Student: The target is [ribosomal protein bS18]-alanine N-acetyltransferase from a Marinimicrobia bacterium.

Target sequence: MLSQYIYQNMNMSRLMIVRAENNHLKDIVNIEGHSFGKPWTYQSFSSEIMNEAGSNWVYVNNNQVKGYLFGWKIDFDYHINNIAVDVLERRKGIAGKMIDNIIFNLNIKNIFLEVSALNTEAIKLYQKIGFKESGVRLKYYHDRSDAILYQMKIK

Starting nanobody, numbered sequentially: QVQLQESGGGLVQAGGSLRLSCAVSGSIKIIKDMDWYRQAPGKQRELVASLAHNGDTNYADSVKGRFTITRDNAKNTVYLQMNSLKPEDTAVYYCHAFILASGGDGLFYDYWGQGTQVTVSS

Folding the sequences together gives this model.
């Protein structure tokens, strides 16, 4: 994988961004369970790996999944459906690195996502990466929080 | 021009069953979530069942164990199997989906059907 090629000569530890596969699911579900109040299930992640539009990635360090990015590639657009970083690995730029991977390797022109207005940490991260608010869906989530729509246009 | 069309509503005796269908037609790239809502007279529209693109389901407490949501992706159709119906289930049932249409701006939008009446007699 291109990500593996980039890191092999810089560091003796194995740092890779690779496609998500079934053998990553146990680690993914563990991170998901510690990251969200209503986590996706194992079967939900498995179903997305099989989705025809799916373009799903994991950040691996020393054979352990440290983050994941699940989304759909549709023409030149990427729709983020789920992104998380292991709580112990946060503040190391892992989310940004996974997003950079799809930008540079998949010829993406736009990235879209939706986030709860109550998720202030994710909002700060998306704004720092370069996402801009593009709309709001009122009381969209189960907890009746608004969904803030974000778009990042790539040049 | 995406359209949602519900069918299968009607009058049924308490304890009976109905199966609602909702077919999505038009220029569709992808359907994200498909849901059923209902609205009784004088009440707000409420979520009955949801089926996320990843297969996750969610049900209102009042219908859990009696209602089942499924979808047929090849037909772009969602179903609501309603068993052990009660008079309290009387409402207009609406199909809802988040859809990315072909030729659009790359965003998902809400689409609603016109609704189908379910009436449960005691």
């Amino acid at each position: 994988m291109l990500s593996q090629y980039i890191y092999q000569n810089m560091n003796m530890s194995r740092l890779m961004i690779v496609r998500a596969e079934n053998n990553h699911l146990k680690d993914i579900v563990n991170i998901e369970g510690h990251s969200f109040g209503k986590p996706w299930t194992y079967q939900s992640f498995s179903s997305e790996i099989m989705n025809e539009a799916g373009s799903n990635w994991v950040y691996v360090n020393n054979n352990q999944v440290k983050g994941y990015l699940f989304g759909w590639k549709i023409d030149f657009d990427y729709h983020i459906n789920n992104i998380a970083v292991d709580v112990l690995e946060r503040r190391k730029g892992i989310a940004g690195k996974m997003i950079d991977n799809i930008i540079f390797n998949l010829n993406i022109k736009n990235i879209f996502l939706e986030v709860s207005a109550l998720n202030t940490e994710a909002i700060k991260l998306y704004q720092k990466i370069g996402f801009k608010e593009s709309g709001v869906r009122l009381k969209y989530y189960h907890d009746r929080s608004d969904a803030i729509l974000y778009q990042m246009k790539i040049k | 021009q995406v359209q949602l069309q519900e069918s299968g509503g009607g009058l049924v005796q308490a304890g009976g069953s109905l199966r609602l269908s909702c077919a999505v037609s038009g220029s569709i790239k992808i359907i994200k979530d498909m849901d059923w809502y209902r609205q009784a007279p004088g009440k707000q529209r409420e979520l009955v069942a949801s089926l996320a693109h990843n297969g996750d389901t969610n049900y209102a407490d009042s219908v859990k164990g009696r209602f089942t949501i499924t979808r047929d992706n090849a037909k772009n159709t969602v179903y609501l199997q309603m068993n052990s119906l009660k008079p309290e289930d009387t409402a207009v049932y609406y199909c809802h989906a988040f859809i990315l249409a072909s030729g659009g701006d790359g965003l998902f939008y809400d689409y609603w059907g016109q609704g189908t009446q379910v009436t449960v007699s005691s």

Tutor: All the structures and binding effects we discuss are computed predictions, not laboratory measurements.

Student: Characterise the predicted binding outcome of the first trial, K29D/H53M on the binder.

Tutor: Severely impaired binding is predicted. In the starting design, K29 in CDR1 rests against target I74 and forms a salt bridge with target D75. H53 in CDR2 lies among target W40, E48, W72 and N81, hydrogen bonding to E48. Aspartate would face a like charge, and methionine cannot donate that hydrogen bond. Either could hurt, but the variant has no reliable pose to inspect.

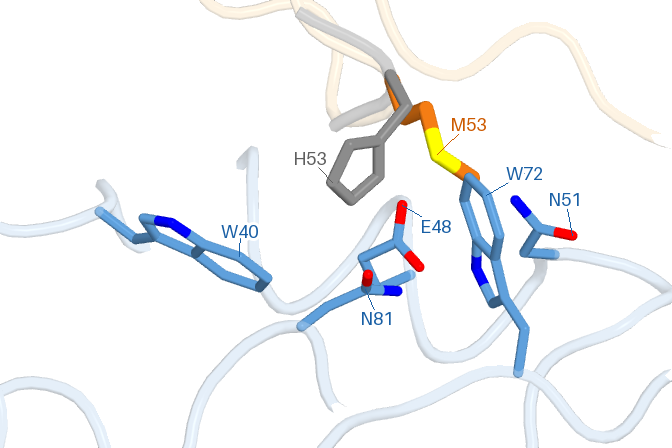
H53M laid onto the earlier pose near target W40, E48, N51, W72 and N81, with the old side chain gray, the new one orange and target residues blue. The close-ups each come from a single predicted structure, whose polar contacts are dashed; a bond that most other predictions lack is treated as absent in the text.

Student: Is predicted binding enhanced by Y109W/D110Y in CDR3?

Tutor: No, diminished. Y109 has no consistent target contact, whereas D110 pairs with target R137. The variant's placement is uncertain, but tyrosine lacks the charge for that salt bridge, a plausible cause. The larger ring at 109 may also contribute.

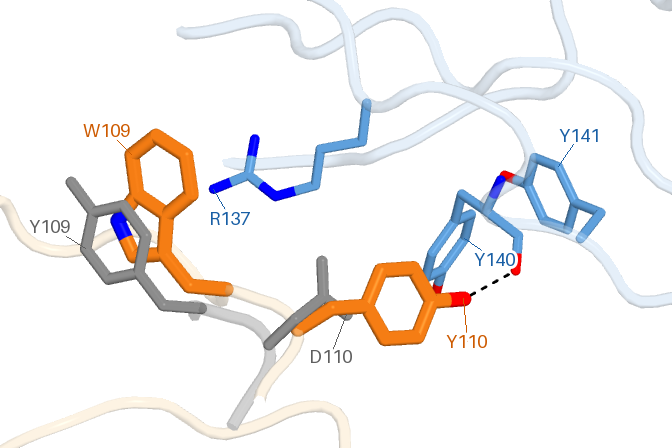
Y109W/D110Y near target R137, Y140 and Y141.

Student: Does N58H/F108L make this a better binder in the model?

Tutor: No, a worse one, with no dependable pose. N58 in CDR2 only grazes target K38 and H142, but F108 in CDR3 sits against target W72 and H79. Leucine keeps the hydrophobicity while losing the flat aromatic face, which may matter beside those rings. The two swaps cannot be separated, though.

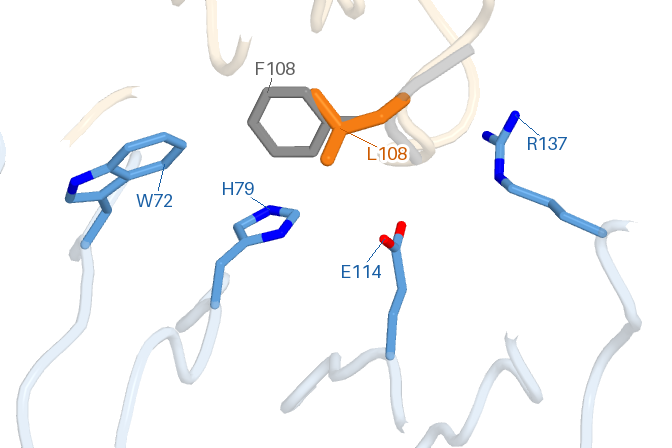
F108L near target W72, H79, E114 and R137.

Student: How would you describe the predicted impact of G106L/F108A on binding?

Tutor: Negative, most likely. Alanine removes the ring that meets target W72 and H79. G106 only brushes target D77, H79 and F112, and leucine could crowd that spot or restrict the bend of CDR3. Both ideas are inferences, since this variant cannot be placed with confidence.

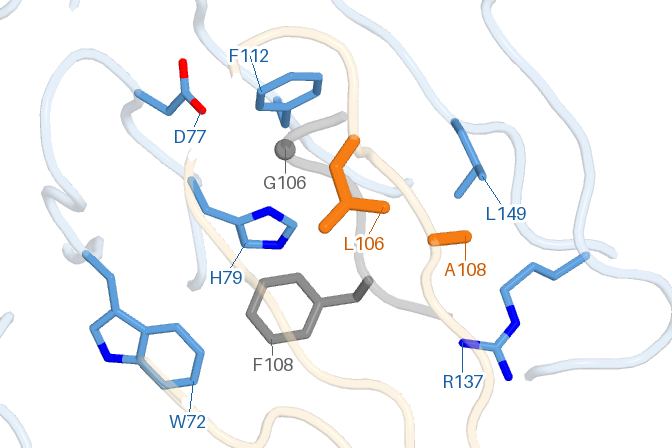
G106L/F108A near target W72, D77, H79, F112, R137 and L149.

Student: Characterise the expected outcome of G106K/D110S.

Tutor: Impaired binding is expected, again without a trustworthy pose. Lysine might in principle reach target D77, but it costs the loop a flexible glycine, while serine gives up the salt bridge to target R137. I suspect that bridge matters, although another swap accompanies its loss each time.

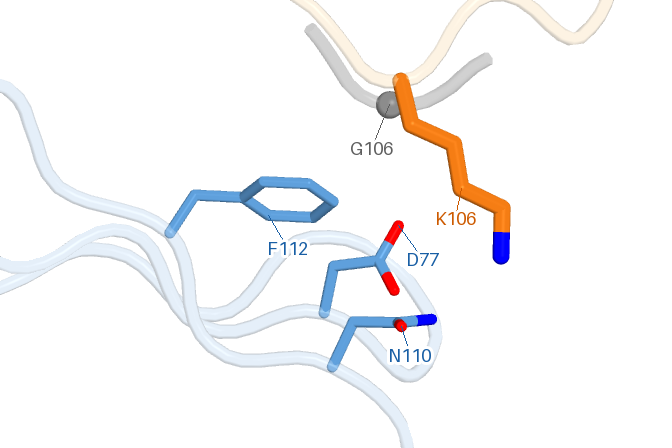
G106K near target D77, N110 and F112.

Student: Is modelled binding enhanced by L107Q?

Tutor: Yes, greatly enhanced. L107 in CDR3 simply leans on target F112. Glutamine keeps that contact, reaches target L149 and hydrogen bonds to target S134. Its methylene groups can cover nonpolar surface while its amide meets a polar partner, which seems to suit this mixed patch.

Elsewhere, binder K32 gains a hydrogen bond to target N81, the backbone of G106 gains one to target H79, and D110 nestles against target R137. This single swap gives us our new working design.

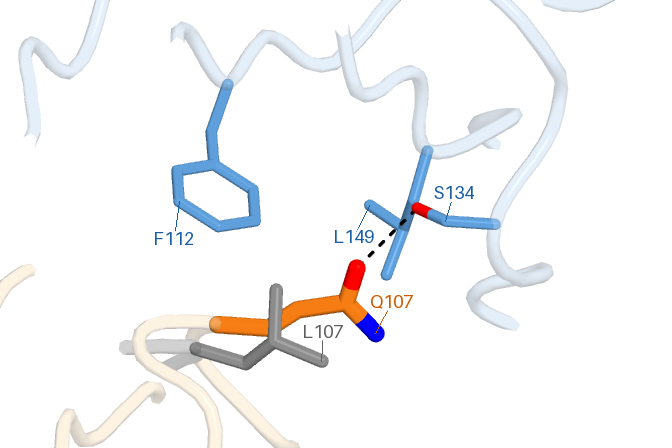
L107Q beside target F112, S134 and L149.

Student: Does N54W/H96Q make the working design a better binder in the predictions?

Tutor: No, it's about the same. N54 in CDR2 contacts target W40, S44 and E48. Tryptophan keeps W40 and S44, bonding to the latter through the backbone, but leaves E48. Position 96 only skims target R137 with either residue.

Binder F98 gains contact with target L149, while H53 loses its hold on target E48 and D56 its bond to target S44. Gains and losses may cancel, and neither swap is kept.

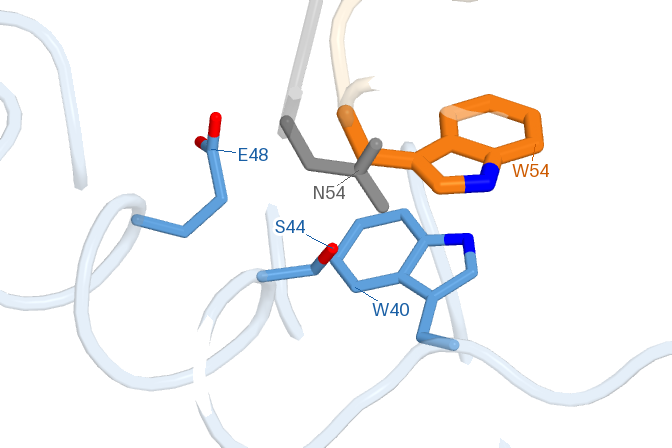
N54W beside target W40, S44 and E48.

Student: How would you describe the computed impact of K32A/D33Q on binding?

Tutor: Strongly negative, most likely, and no convincing pose emerges. K32 in CDR1 lays its chain against target W72, hydrogen bonds to target N81 and forms a salt bridge with target E114. Alanine is too short and uncharged for those roles. D33 makes only a glancing contact with target R137, so I suspect the lysine more, though neutralising the aspartate could add to the loss.

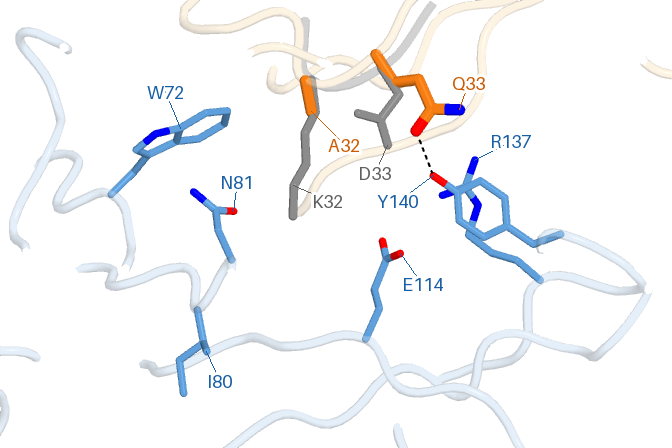
K32A/D33Q near target W72, I80, N81, E114, R137 and Y140.

Student: Characterise the predicted outcome of I30M/H96Q.

Tutor: Improved binding is predicted. I30 in CDR1 touches target W72, and the longer, more flexible methionine covers target I74 as well. Q96 remains at the fringe of target R137, and binder F98 again picks up target L149. Fuller coverage of a hydrophobic patch is a reasonable explanation, but methionine is not tested alone. Both swaps join the working design.

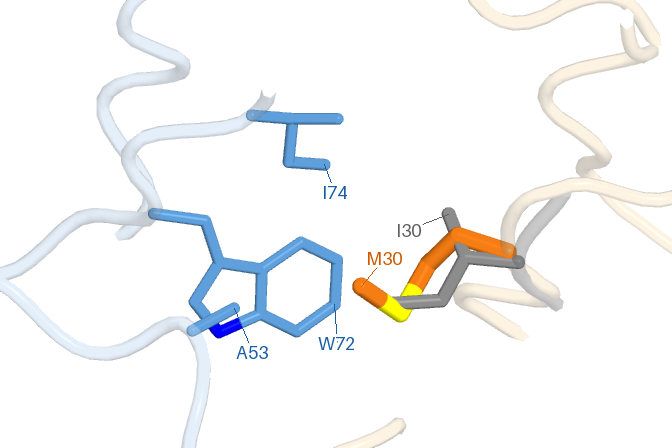
I30M beside target A53, W72 and I74.

Student: Is predicted binding enhanced by D56N?

Tutor: No, essentially unaltered. D56 in CDR2 hydrogen bonds to target S44, while asparagine only hovers near S44 and the target's K38 to T41 loop. Binder H53 also loses its packing against target E48, and N58 its hydrogen bond to target H142. These contacts appear dispensable here. The working design keeps D56.

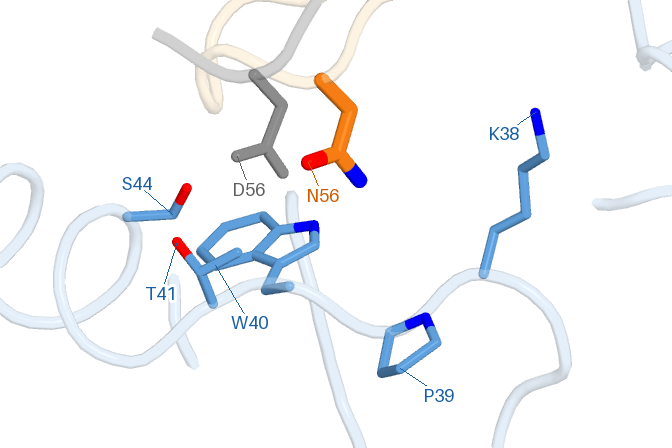
D56N beside target K38, P39, W40, T41 and S44.

Student: Does M30I/Q107L, which restores two starting residues, make a better binder in the model?

Tutor: No, a far worse one. Isoleucine here still reaches target W72 and I74. Leucine, however, retains only target F112, losing L149 and the hydrogen bonds to S134, including its backbone. The bonds from binder G106 to target H79 and binder N58 to target H142 also disappear. Given the effect of L107Q alone, position 107 probably explains much of the drop.

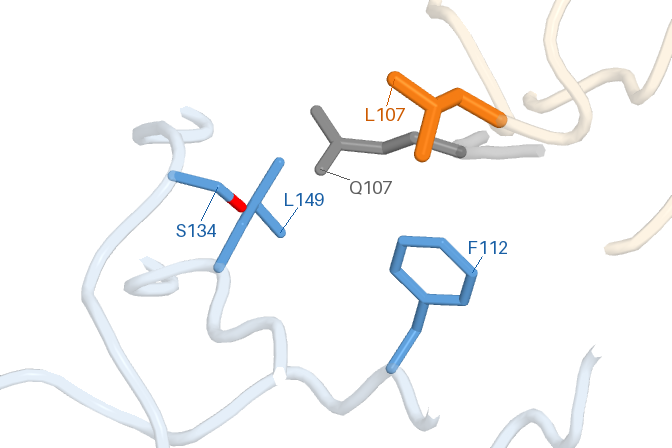
Q107L beside target F112, S134 and L149.

Student: How would you describe the expected impact of M30I/Q107P on binding?

Tutor: Strongly negative, most likely. Isoleucine again keeps target W72 and I74, and proline, like leucine, holds only target F112. The same hydrogen bonds vanish, and binder F98 leaves target L149. Proline also constrains the backbone, but the simpler inference is that neither nonpolar residue can replace glutamine's amide.

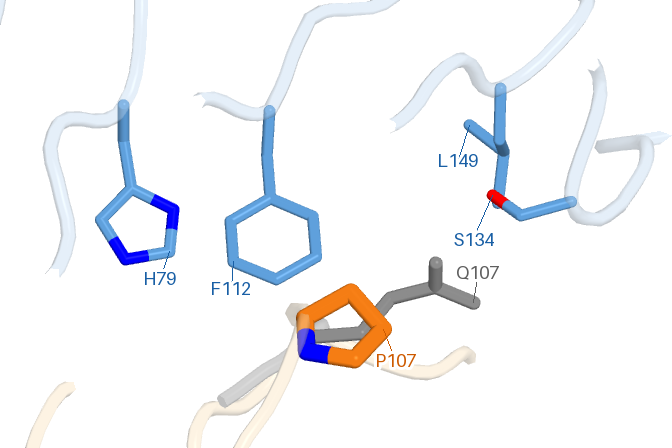
Q107P beside target H79, F112, S134 and L149.

Student: Characterise the predicted outcome of D33E/N54W.

Tutor: Improved binding is predicted. In the current working design, D33 has a salt bridge to target R137 and a hydrogen bond to target Y140. The longer glutamate gives up Y140 but bridges both R137 and R144. W54 keeps asparagine's contacts with target W40, S44 and E48, extends to W72 and N81, and makes a backbone bond to S44.

Binder D56 gains a bond to target T41, while H53 slips away from target E48 and N81, and N58 from target H142. N54W brings no net gain in its earlier pairing, so the benefit could come from glutamate, the combination or the changed background. Both swaps are carried forward.

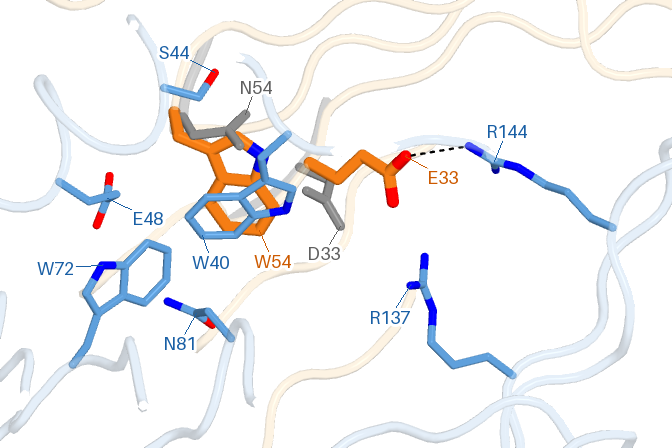
D33E/N54W beside target W40, S44, E48, W72, N81, R137 and R144.

Student: Is modelled binding enhanced by K32D?

Tutor: No, sharply diminished, with no reliable pose. This isolates the lysine that engages target W72, N81 and E114. Aspartate is shorter and would put negative charge near E114. Together with the alanine variant, it suggests that this site needs lysine's reach and positive charge.

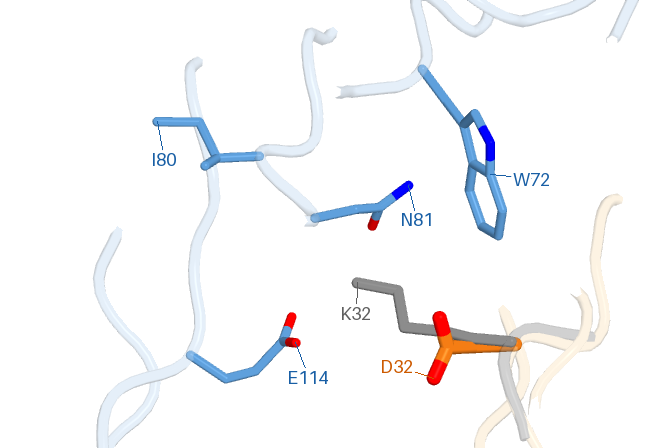
K32D laid onto the earlier pose near target W72, I80, N81 and E114.

Student: Does W54N/D56R make a better binder in the predictions?

Tutor: No, a worse one. Asparagine keeps target S44 and E48 but loses W40, W72 and N81. Arginine trades aspartate's hydrogen bonds to target T41 and S44 for contact with K38 and W40, including a bond to the K38 backbone. Losing the broad indole surface may be costly, as may placing positive charge beside a lysine. The trial cannot distinguish them.

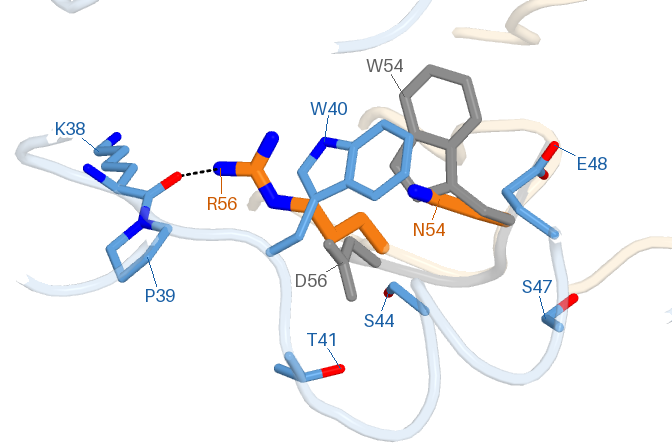
W54N/D56R beside target K38, P39, W40, T41, S44, S47 and E48.

Student: How would you describe the predicted impact of F98L/G106R on binding?

Tutor: Negative, most likely. F98 in CDR3 lies against target E114 and R137, whereas leucine meets R137 and Y140. R106 gains a salt bridge to target D77 and touches F112, and the backbone of binder F108 bonds to target R137.

However, glycine's backbone bond to target H79 goes. Binder K32 also loses its bond to target N81, and Q107 loses target L149 and its bond to the S134 backbone. The new salt bridge apparently cannot offset these disturbances, whichever swap causes them.

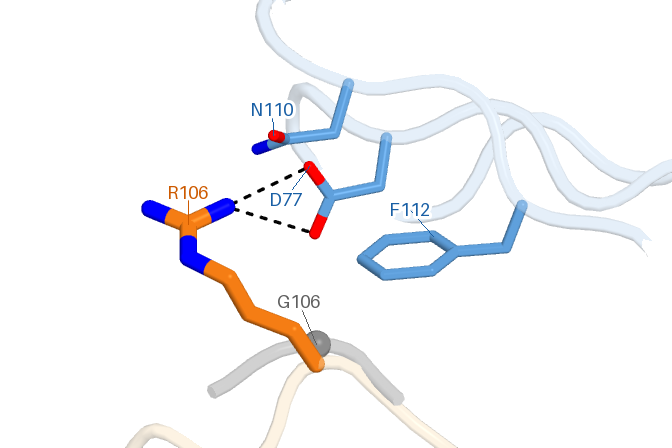
G106R beside target D77, N110 and F112.

Student: Which design comes out best overall?

Tutor: The one carrying I30M/D33E/N54W/H96Q/L107Q. It has a confidently modelled interface and is predicted to bind far better than the start.

Final sequence: QVQLQESGGGLVQAGGSLRLSCAVSGSIKMIKEMDWYRQAPGKQRELVASLAHWGDTNYADSVKGRFTITRDNAKNTVYLQMNSLKPEDTAVYYCQAFILASGGDGQFYDYWGQGTQVTVSS

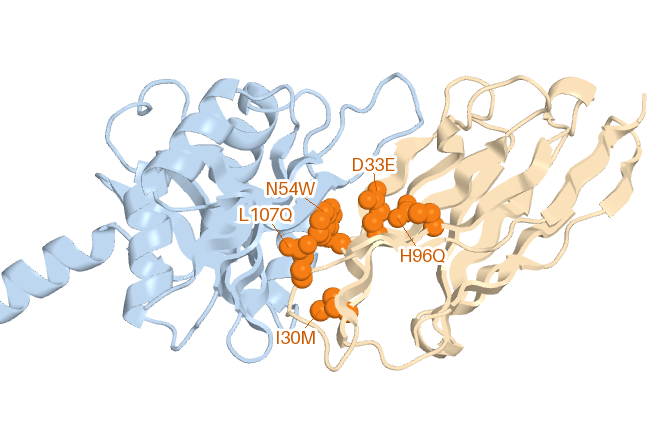
The final complex, with the target pale blue, the binder pale orange and side chains that differ from the start as orange spheres.

Student: What does this target want from a binder?

Tutor: The predictions most clearly favor binder Q107, which combines packing on target F112 and L149 with hydrogen bonds to S134, and binder K32, which reaches past target W72 to N81 and E114.

With less certainty, since the evidence comes from paired swaps, they favor hydrophobic or aromatic cover around target W72 from binder M30, W54 and F108. They also favor complementary charges: binder E33 and D110 facing the target's R137 and R144 patch, and binder K29 facing target D75. Binder position 56 tolerates aspartate or asparagine.

The predictions argue against leucine or proline at 107 and short or acidic residues at 32. More tentatively, they discourage removing the ring at 108, neutralising 110 or replacing G106 with a bulky residue, even one that adds a salt bridge.